An arginine in a loop of the target draws a cluster of acidic side chains and backbone hydrogen bonds from the starting binder. The target is a CDGSH iron-sulfur domain-containing protein from Actinomycetes, and the binder is a helical minibinder of 69 residues. All structures and effects on binding described here are computed, and none has been measured at the bench.

The target sequence is: MSAEHAPVVLTPCPDGPILVRGDVEIRDAAGRTVPRRRATVALCRCGASGIKPFCDGSHKAIGFRTDDEVPRPDEPVPAPGPRAEHGGGAS

The starting binder is: SPLIYYLFEKMLTLHMAKQIMLRTKDKRVRRLAARIYKLVDKMGMSGMKKIERYGDIIEKILEEVLRQQ

That arginine, target R38, forms salt bridges with E9 on the binder's first helix and with D56 and E59 on its third. The first helix also lies across the target strand T40–A42 and reaches target C13, P17, L19 and the loop around F54.

The E52R mutant is predicted to bind the target about as well as the starting design. On the third helix, binder E52 makes a backbone hydrogen bond with target R38. Arginine keeps this bond and also rests against target R37, bringing like charges together. The added packing and the repulsion may offset each other, and the substitution is not kept.

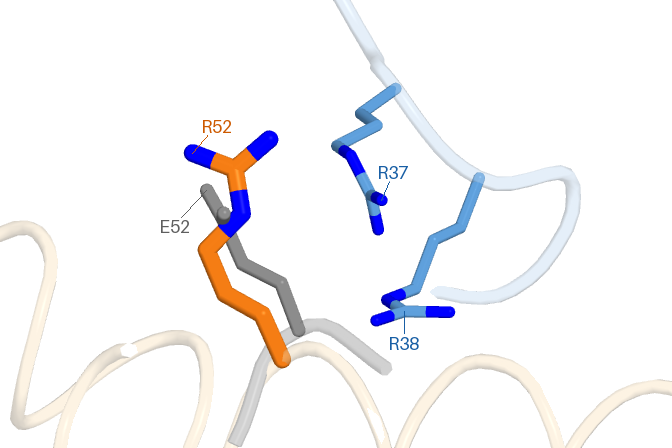
E52R beside target R37 and R38, with the old side chain in gray, the new one in orange and target residues in blue. Each close-up shows one of several predicted models, with close polar atoms joined by dashes; a bond that most other predictions lack is treated as absent in the text.

With L12F, the binder is expected to bind more loosely than the starting design. Binder L12, on the first helix, sits against target T40, V41 and A42. The mutant cannot be placed on the target with confidence, so its contacts are unknown, although a rigid ring may be too bulky to lie against this strand. Leucine stays.

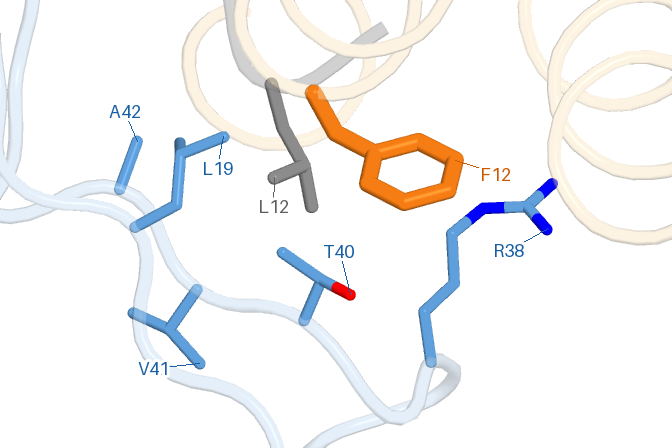
L12F with target L19, R38, T40, V41 and A42.

For Q19E, predicted affinity is essentially level. Binder Q19, further along the first helix, touches target C13 and L19, whereas glutamate retains only L19. A side chain of similar size and shape seems acceptable here even when it carries a negative charge. The starting design remains the best so far.

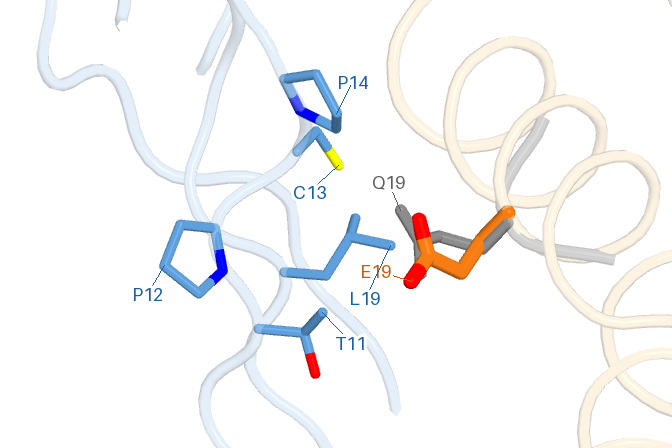
Q19E with target T11, P12, C13, P14 and L19.

After L12T, the modelled interface is plausibly as stable as before. Threonine preserves the leucine's contacts with target T40 and V41 and trades packing against A42 for a hydrogen bond to its backbone, while binder F8 gains a contact with target R36. The hydroxyl may compensate for the smaller nonpolar surface. The substitution is not carried forward.

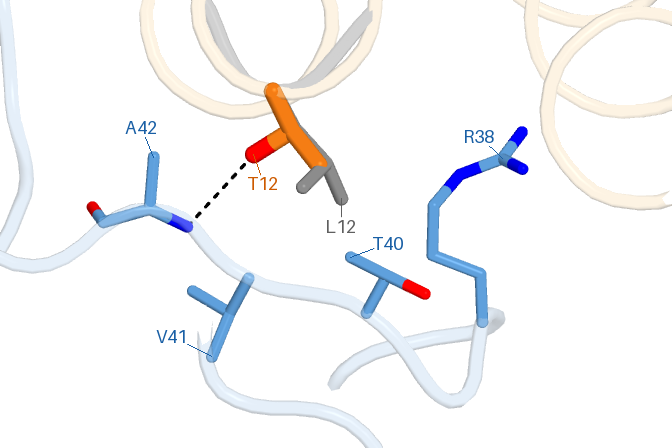
L12T with target R38, T40, V41 and A42, the old binder superimposed on the new pose.

In the E9R mutant, the binder's predicted hold on the target is weaker. Binder E9 forms a salt bridge with target R38, and no reliable arrangement of the complex emerges once it becomes arginine. The likely cause is the charge reversal, which would replace attraction to R38 with repulsion. Glutamate is retained.

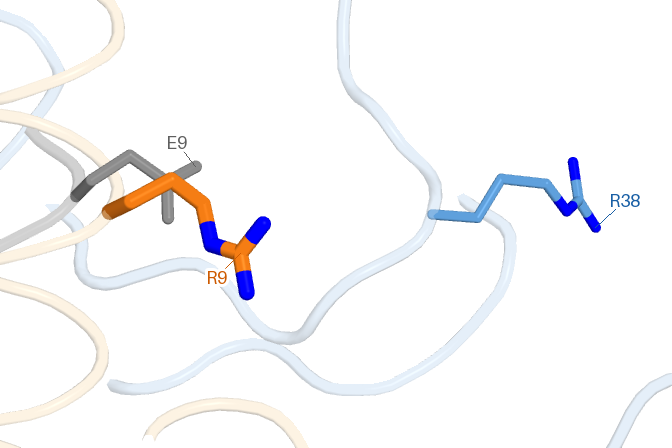
E9R with target R38.

The binder carrying L62W is predicted to be far stronger than the starting design. Binder L62, on the third helix, has no consistent contact with the target, but tryptophan reaches the target's strand residues T11, L19 and T40. Its broad indole ring probably covers a surface that leucine cannot span. The first helix gains as well: binder Y5 hydrogen-bonds to target R37, binder H15 meets target H59, and binder Q19 meets target T11. This mutant becomes the best design so far.

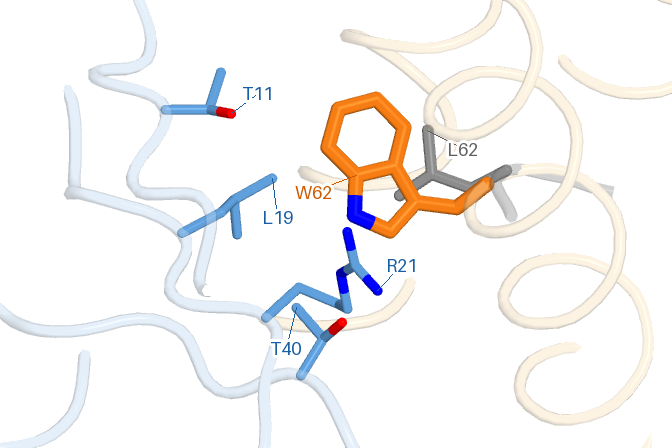
L62W with target T11, L19, R21 and T40.

The I4A+H15S mutant is computed to bind better than the L62W design. On the first helix, alanine only grazes target I51, against which binder I4 had rested. Serine gives up the histidine's contacts with target C13, P17 and H59 and touches target L19, as binder M16 now does too. Binder Y5 loses its hydrogen bond to target R37, and binder L12 its contact with target R38. Smaller side chains may let the helix settle differently, but the contacts do not clearly explain the gain, and neither substitution can be credited alone. Both are carried forward.

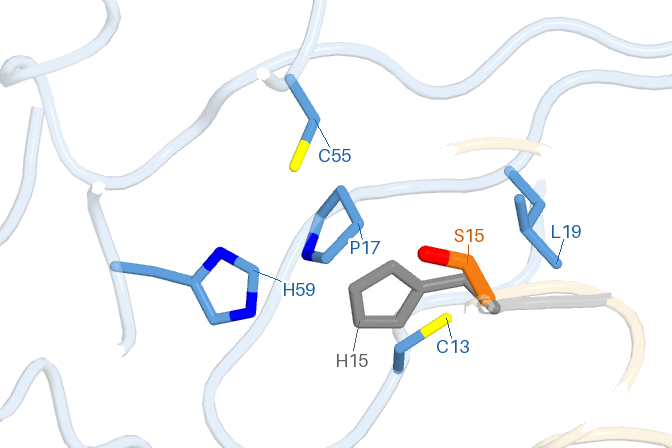
H15S with target C13, P17, L19, C55 and H59.

With D56Q, predicted binding is much looser than in the best design so far. Binder D56 at this stage forms salt bridges with target R37 and R38, whereas neutral glutamine hardly reaches R38. Binder W62 also loses target T40. New contacts from binder L12 to target R38 and from binder Q19 to the backbone of target P12 do not make up the difference. Negative charge beside these arginines appears important, and aspartate stays.

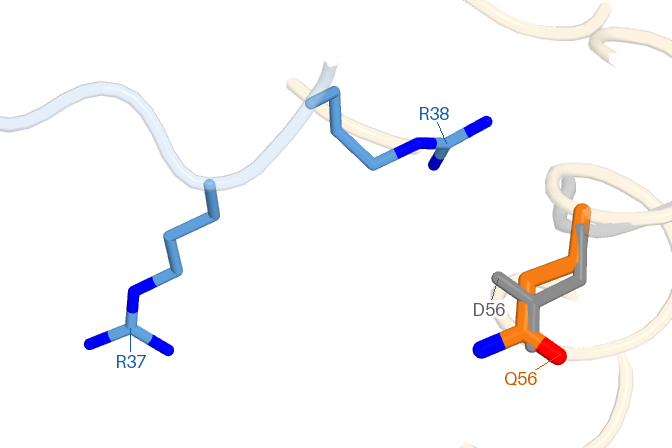
D56Q with target R37 and R38.

For S15K, computed affinity goes down. Lysine exchanges the serine's contact with target L19 for packing against target C13 and P17 and a hydrogen bond to H59. It also places a positive charge near target K60, and binder M16 loses target L19. The repulsion and the lost packing may outweigh the new interactions, and serine is kept.

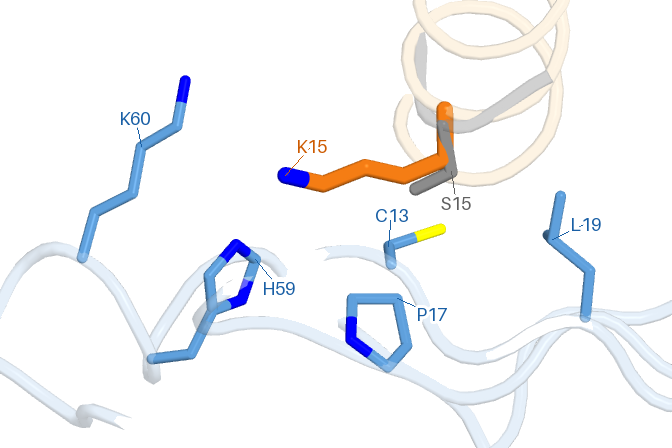
S15K with target C13, P17, L19, H59 and K60.

The modelled interface after F8Q is plausibly more stable. Binder F8, on the first helix, lies against target V41 and F54. Glutamine keeps only F54, while binder L12 regains its contact with target R38. A slimmer, more flexible side chain may allow this part of the helix to seat better, and an aromatic ring is apparently unnecessary. F8Q joins the best design so far.

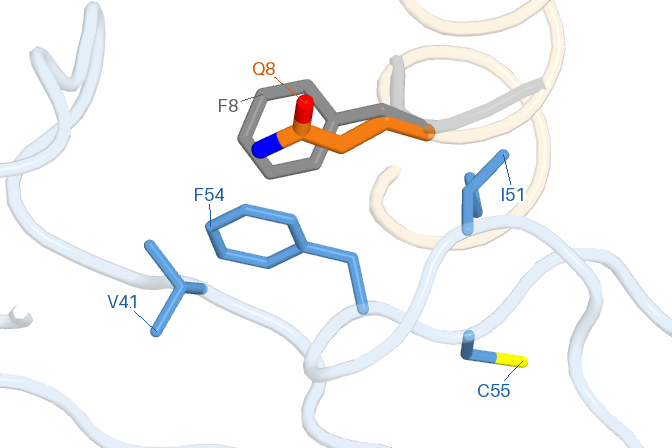
F8Q with target V41, I51, F54 and C55.

The S15H mutant is predicted to bind about as well as this updated design. Binder S15 now only brushes target C13, P17 and L19. Restored histidine lies against target C13, P17 and H59 and hydrogen-bonds to H59, but binder L22 loses target P14, and Y37 on the binder's second helix loses its hydrogen bond to target K60. These changes may cancel, which cautions against crediting serine for the earlier paired gain. Serine remains in place.

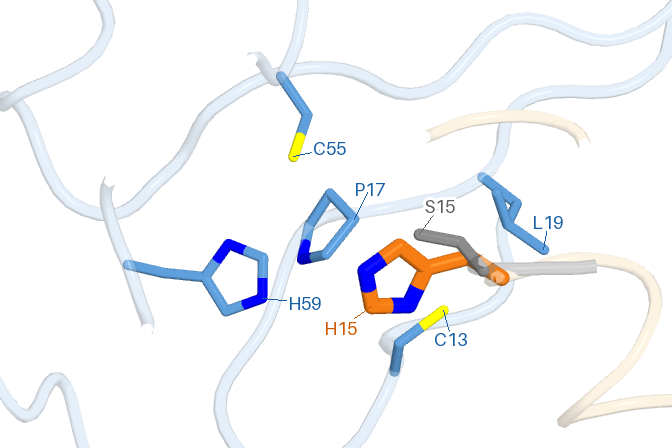
S15H with target C13, P17, L19, C55 and H59.

With E59M, the binder is expected to attach more loosely. Binder E59 lies along target R38, pairs with its charge and accepts hydrogen bonds from the backbone of target A39 and T40. Methionine touches R38 and T40 but supplies none of these polar interactions. Nonpolar contact seems a poor replacement for a carboxylate that serves both the arginine and the neighbouring backbone, and the substitution is dropped.

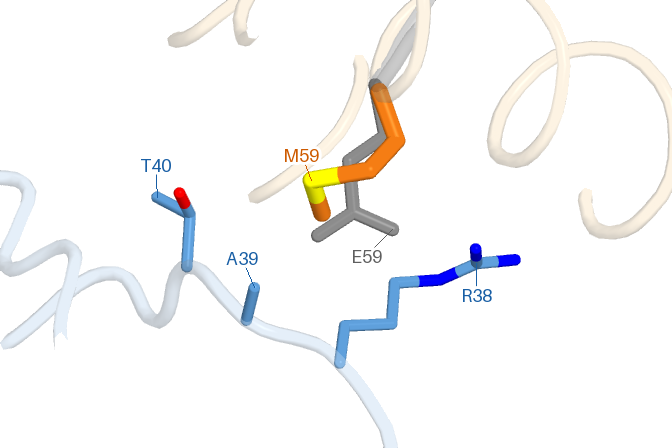
E59M with target R38, A39 and T40.

For L12Q+W62Y, predicted affinity falls sharply. Binder Q12 keeps the leucine's contacts with target V41 and A42 but loses R38 and T40. Binder Y62 keeps target L19 but loses the tryptophan's reach to T11 and T40. A new salt bridge between binder D41 and target K60 does not compensate. Thinner packing around target T40 is a plausible cause, though the share of each substitution is unresolved. Neither is kept.

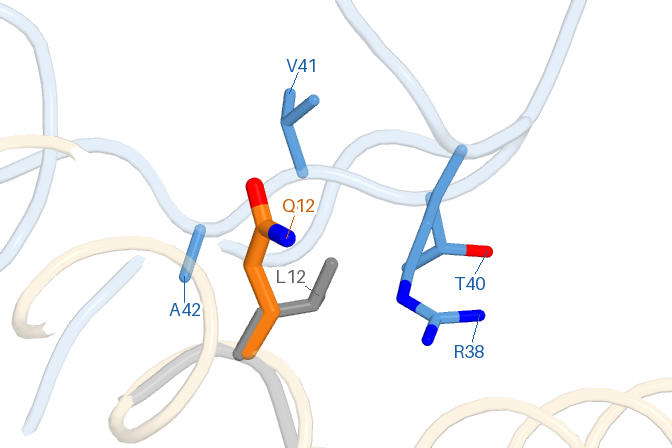
L12Q with target R38, T40, V41 and A42, the old binder overlaid on the new pose.

After L12F+W62Q, the modelled interface is plausibly far less stable than that of the best design so far. Phenylalanine touches target R38 and T40 but gives up V41 and A42, and glutamine replaces the tryptophan's broad packing with a hydrogen bond to target T40. Binder M16 loses its contact with that threonine, binder E59 its bond to the T40 backbone, and binder Q19 its contact with target T11. Since L12F alone was unfavorable and L62W alone favorable, both positions may contribute. The pair is discarded.

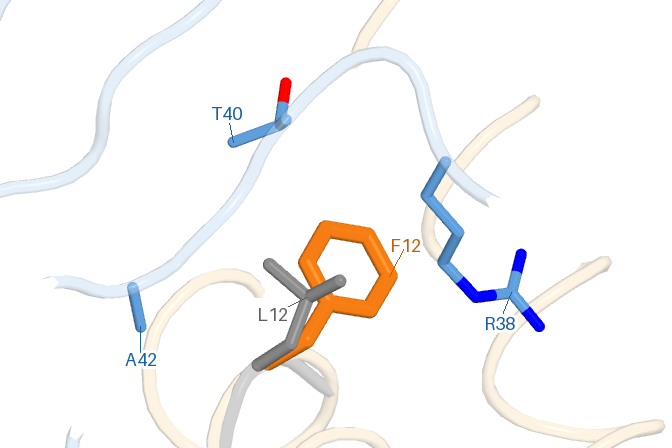
L12F with target R38, T40 and A42, the old binder superimposed on the new pose.

When L12T is made in the current background, the binder's predicted hold is essentially unchanged. Threonine loses the leucine's packing against target R38 and A42, keeps T40 and V41, and again hydrogen-bonds to the A42 backbone. The agreement between backgrounds suggests that this position accepts a compact polar residue whose hydroxyl finds a partner. Leucine is retained.

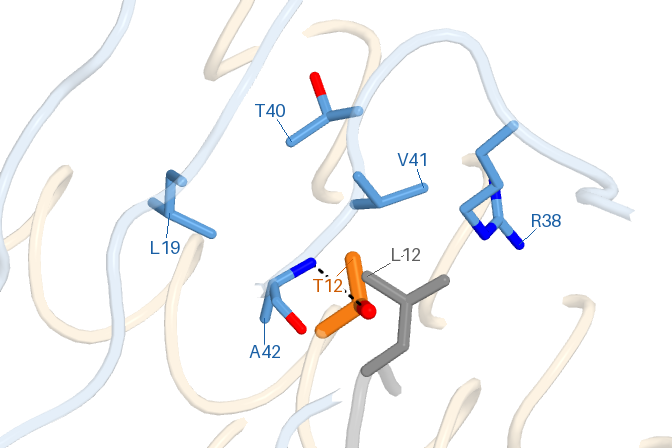
L12T with target L19, R38, T40, V41 and A42.

The binder carrying L66Q is computed to be weaker than the best design so far. Near the end of the third helix, binder L66 rests against target R21, and glutamine hydrogen-bonds to it instead. Binder W62 loses target T40 and binder Q19 loses target T11, although hydrogen bonds appear from Q19 to the target P12 backbone and from binder E59 to target T40. Packing seems worth more here than the added polar bonds, perhaps because those must compete with water. Leucine stays.

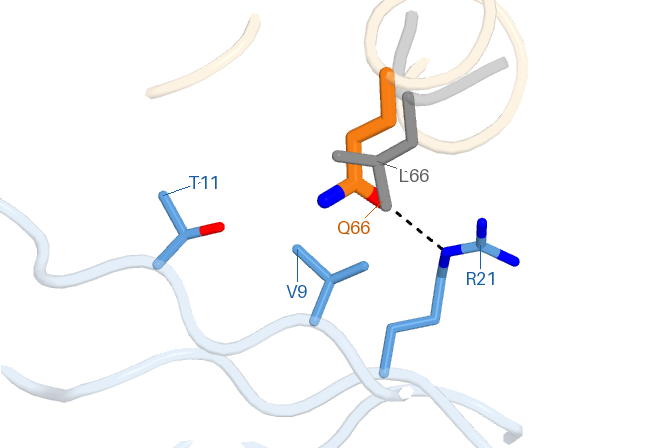
L66Q with target V9, T11 and R21.

The E52D mutant is predicted to bind about as well as the best design so far. The shorter aspartate preserves the backbone hydrogen bond with target R38. Glutamate, arginine and aspartate all support this bond, which suggests that side-chain identity matters little at binder position 52. The substitution is not adopted.

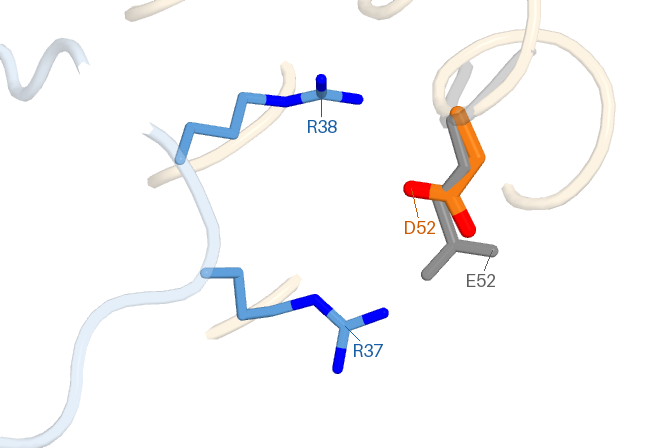
E52D with target R37 and R38.

With E63D, binding is expected to be about as tight as before. Binder E63, on the third helix, both lies against target R21 and forms a salt bridge with it. Aspartate loses the packing but keeps the bridge, so the extra length of glutamate appears dispensable while the charges still meet. The design keeps E63.

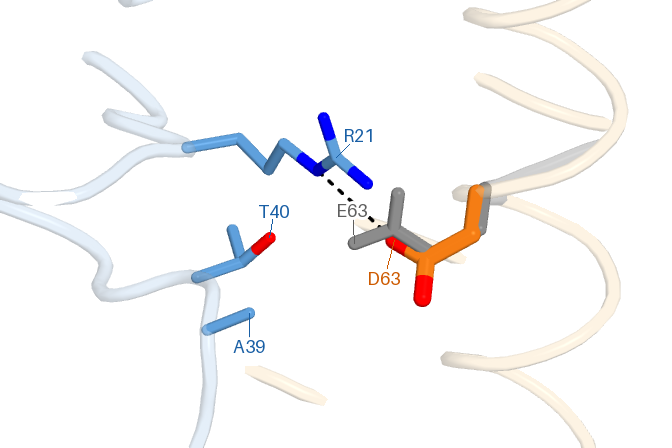
E63D with target R21, A39 and T40.

For Q19F, computed affinity drops steeply. Binder Q19 touches target T11, C13 and L19; phenylalanine keeps T11 and C13 but loses L19, while binder E59 gains a hydrogen bond to target T40. These modest changes do not explain so large a loss. Given the earlier tolerance of glutamate, the ring may fit poorly where a slender side chain is accommodated. Glutamine is retained.

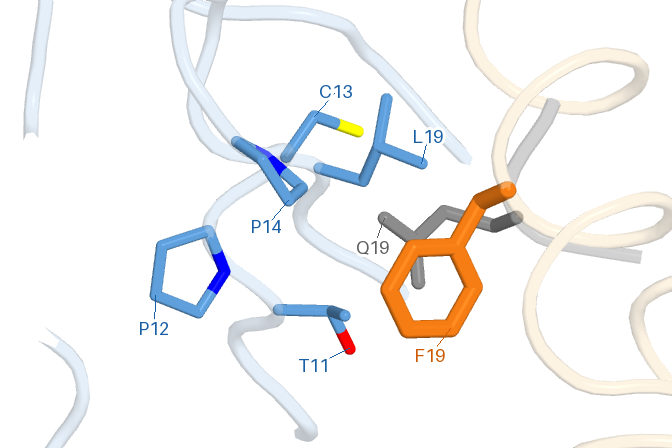
Q19F with target T11, P12, C13, P14 and L19.

The best design overall is I4A+F8Q+H15S+L62W, which has a confidently modelled interface and is predicted to bind far better than the starting design.

Its sequence is: SPLAYYLQEKMLTLSMAKQIMLRTKDKRVRRLAARIYKLVDKMGMSGMKKIERYGDIIEKIWEEVLRQQ

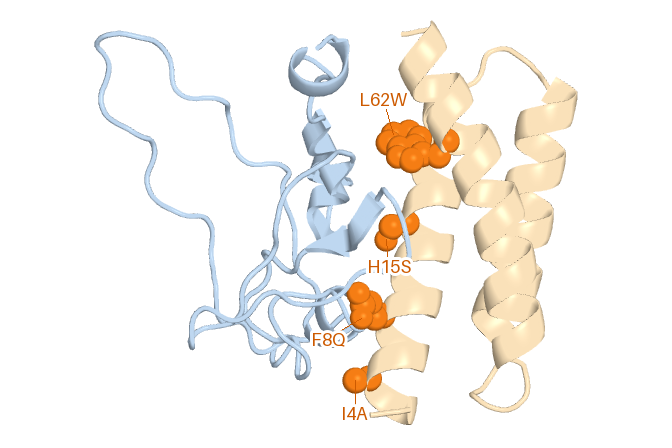
The whole final complex, with the target in pale blue, the binder in pale orange and side chains that differ from the start as orange spheres.

The predictions favor a binder that meets the target's R37–R38 loop with acidic side chains at positions 9, 56 and 59, the last of which also engages the backbone of target A39 and T40. Alongside this charged cluster, they favor tryptophan at binder position 62, spanning target T11, L19 and T40, and leucine at 66 against target R21. Either acidic residue serves at binder position 63, and position 52 tolerates either charge.

Along the binder's first helix, the predictions favor moderate size: glutamine over phenylalanine at 8, leucine or threonine at 12, and glutamine at 19, where glutamate is also tolerated in the starting background. Alanine at 4 and serine at 15 are favored as a pair, although histidine at 15 does about as well. The changes to avoid, by the same predictions, are phenylalanine at binder position 12 or 19, lysine at 15 near target K60, glutamine at 66, and removal or reversal of the negative charges at 9, 56 and 59.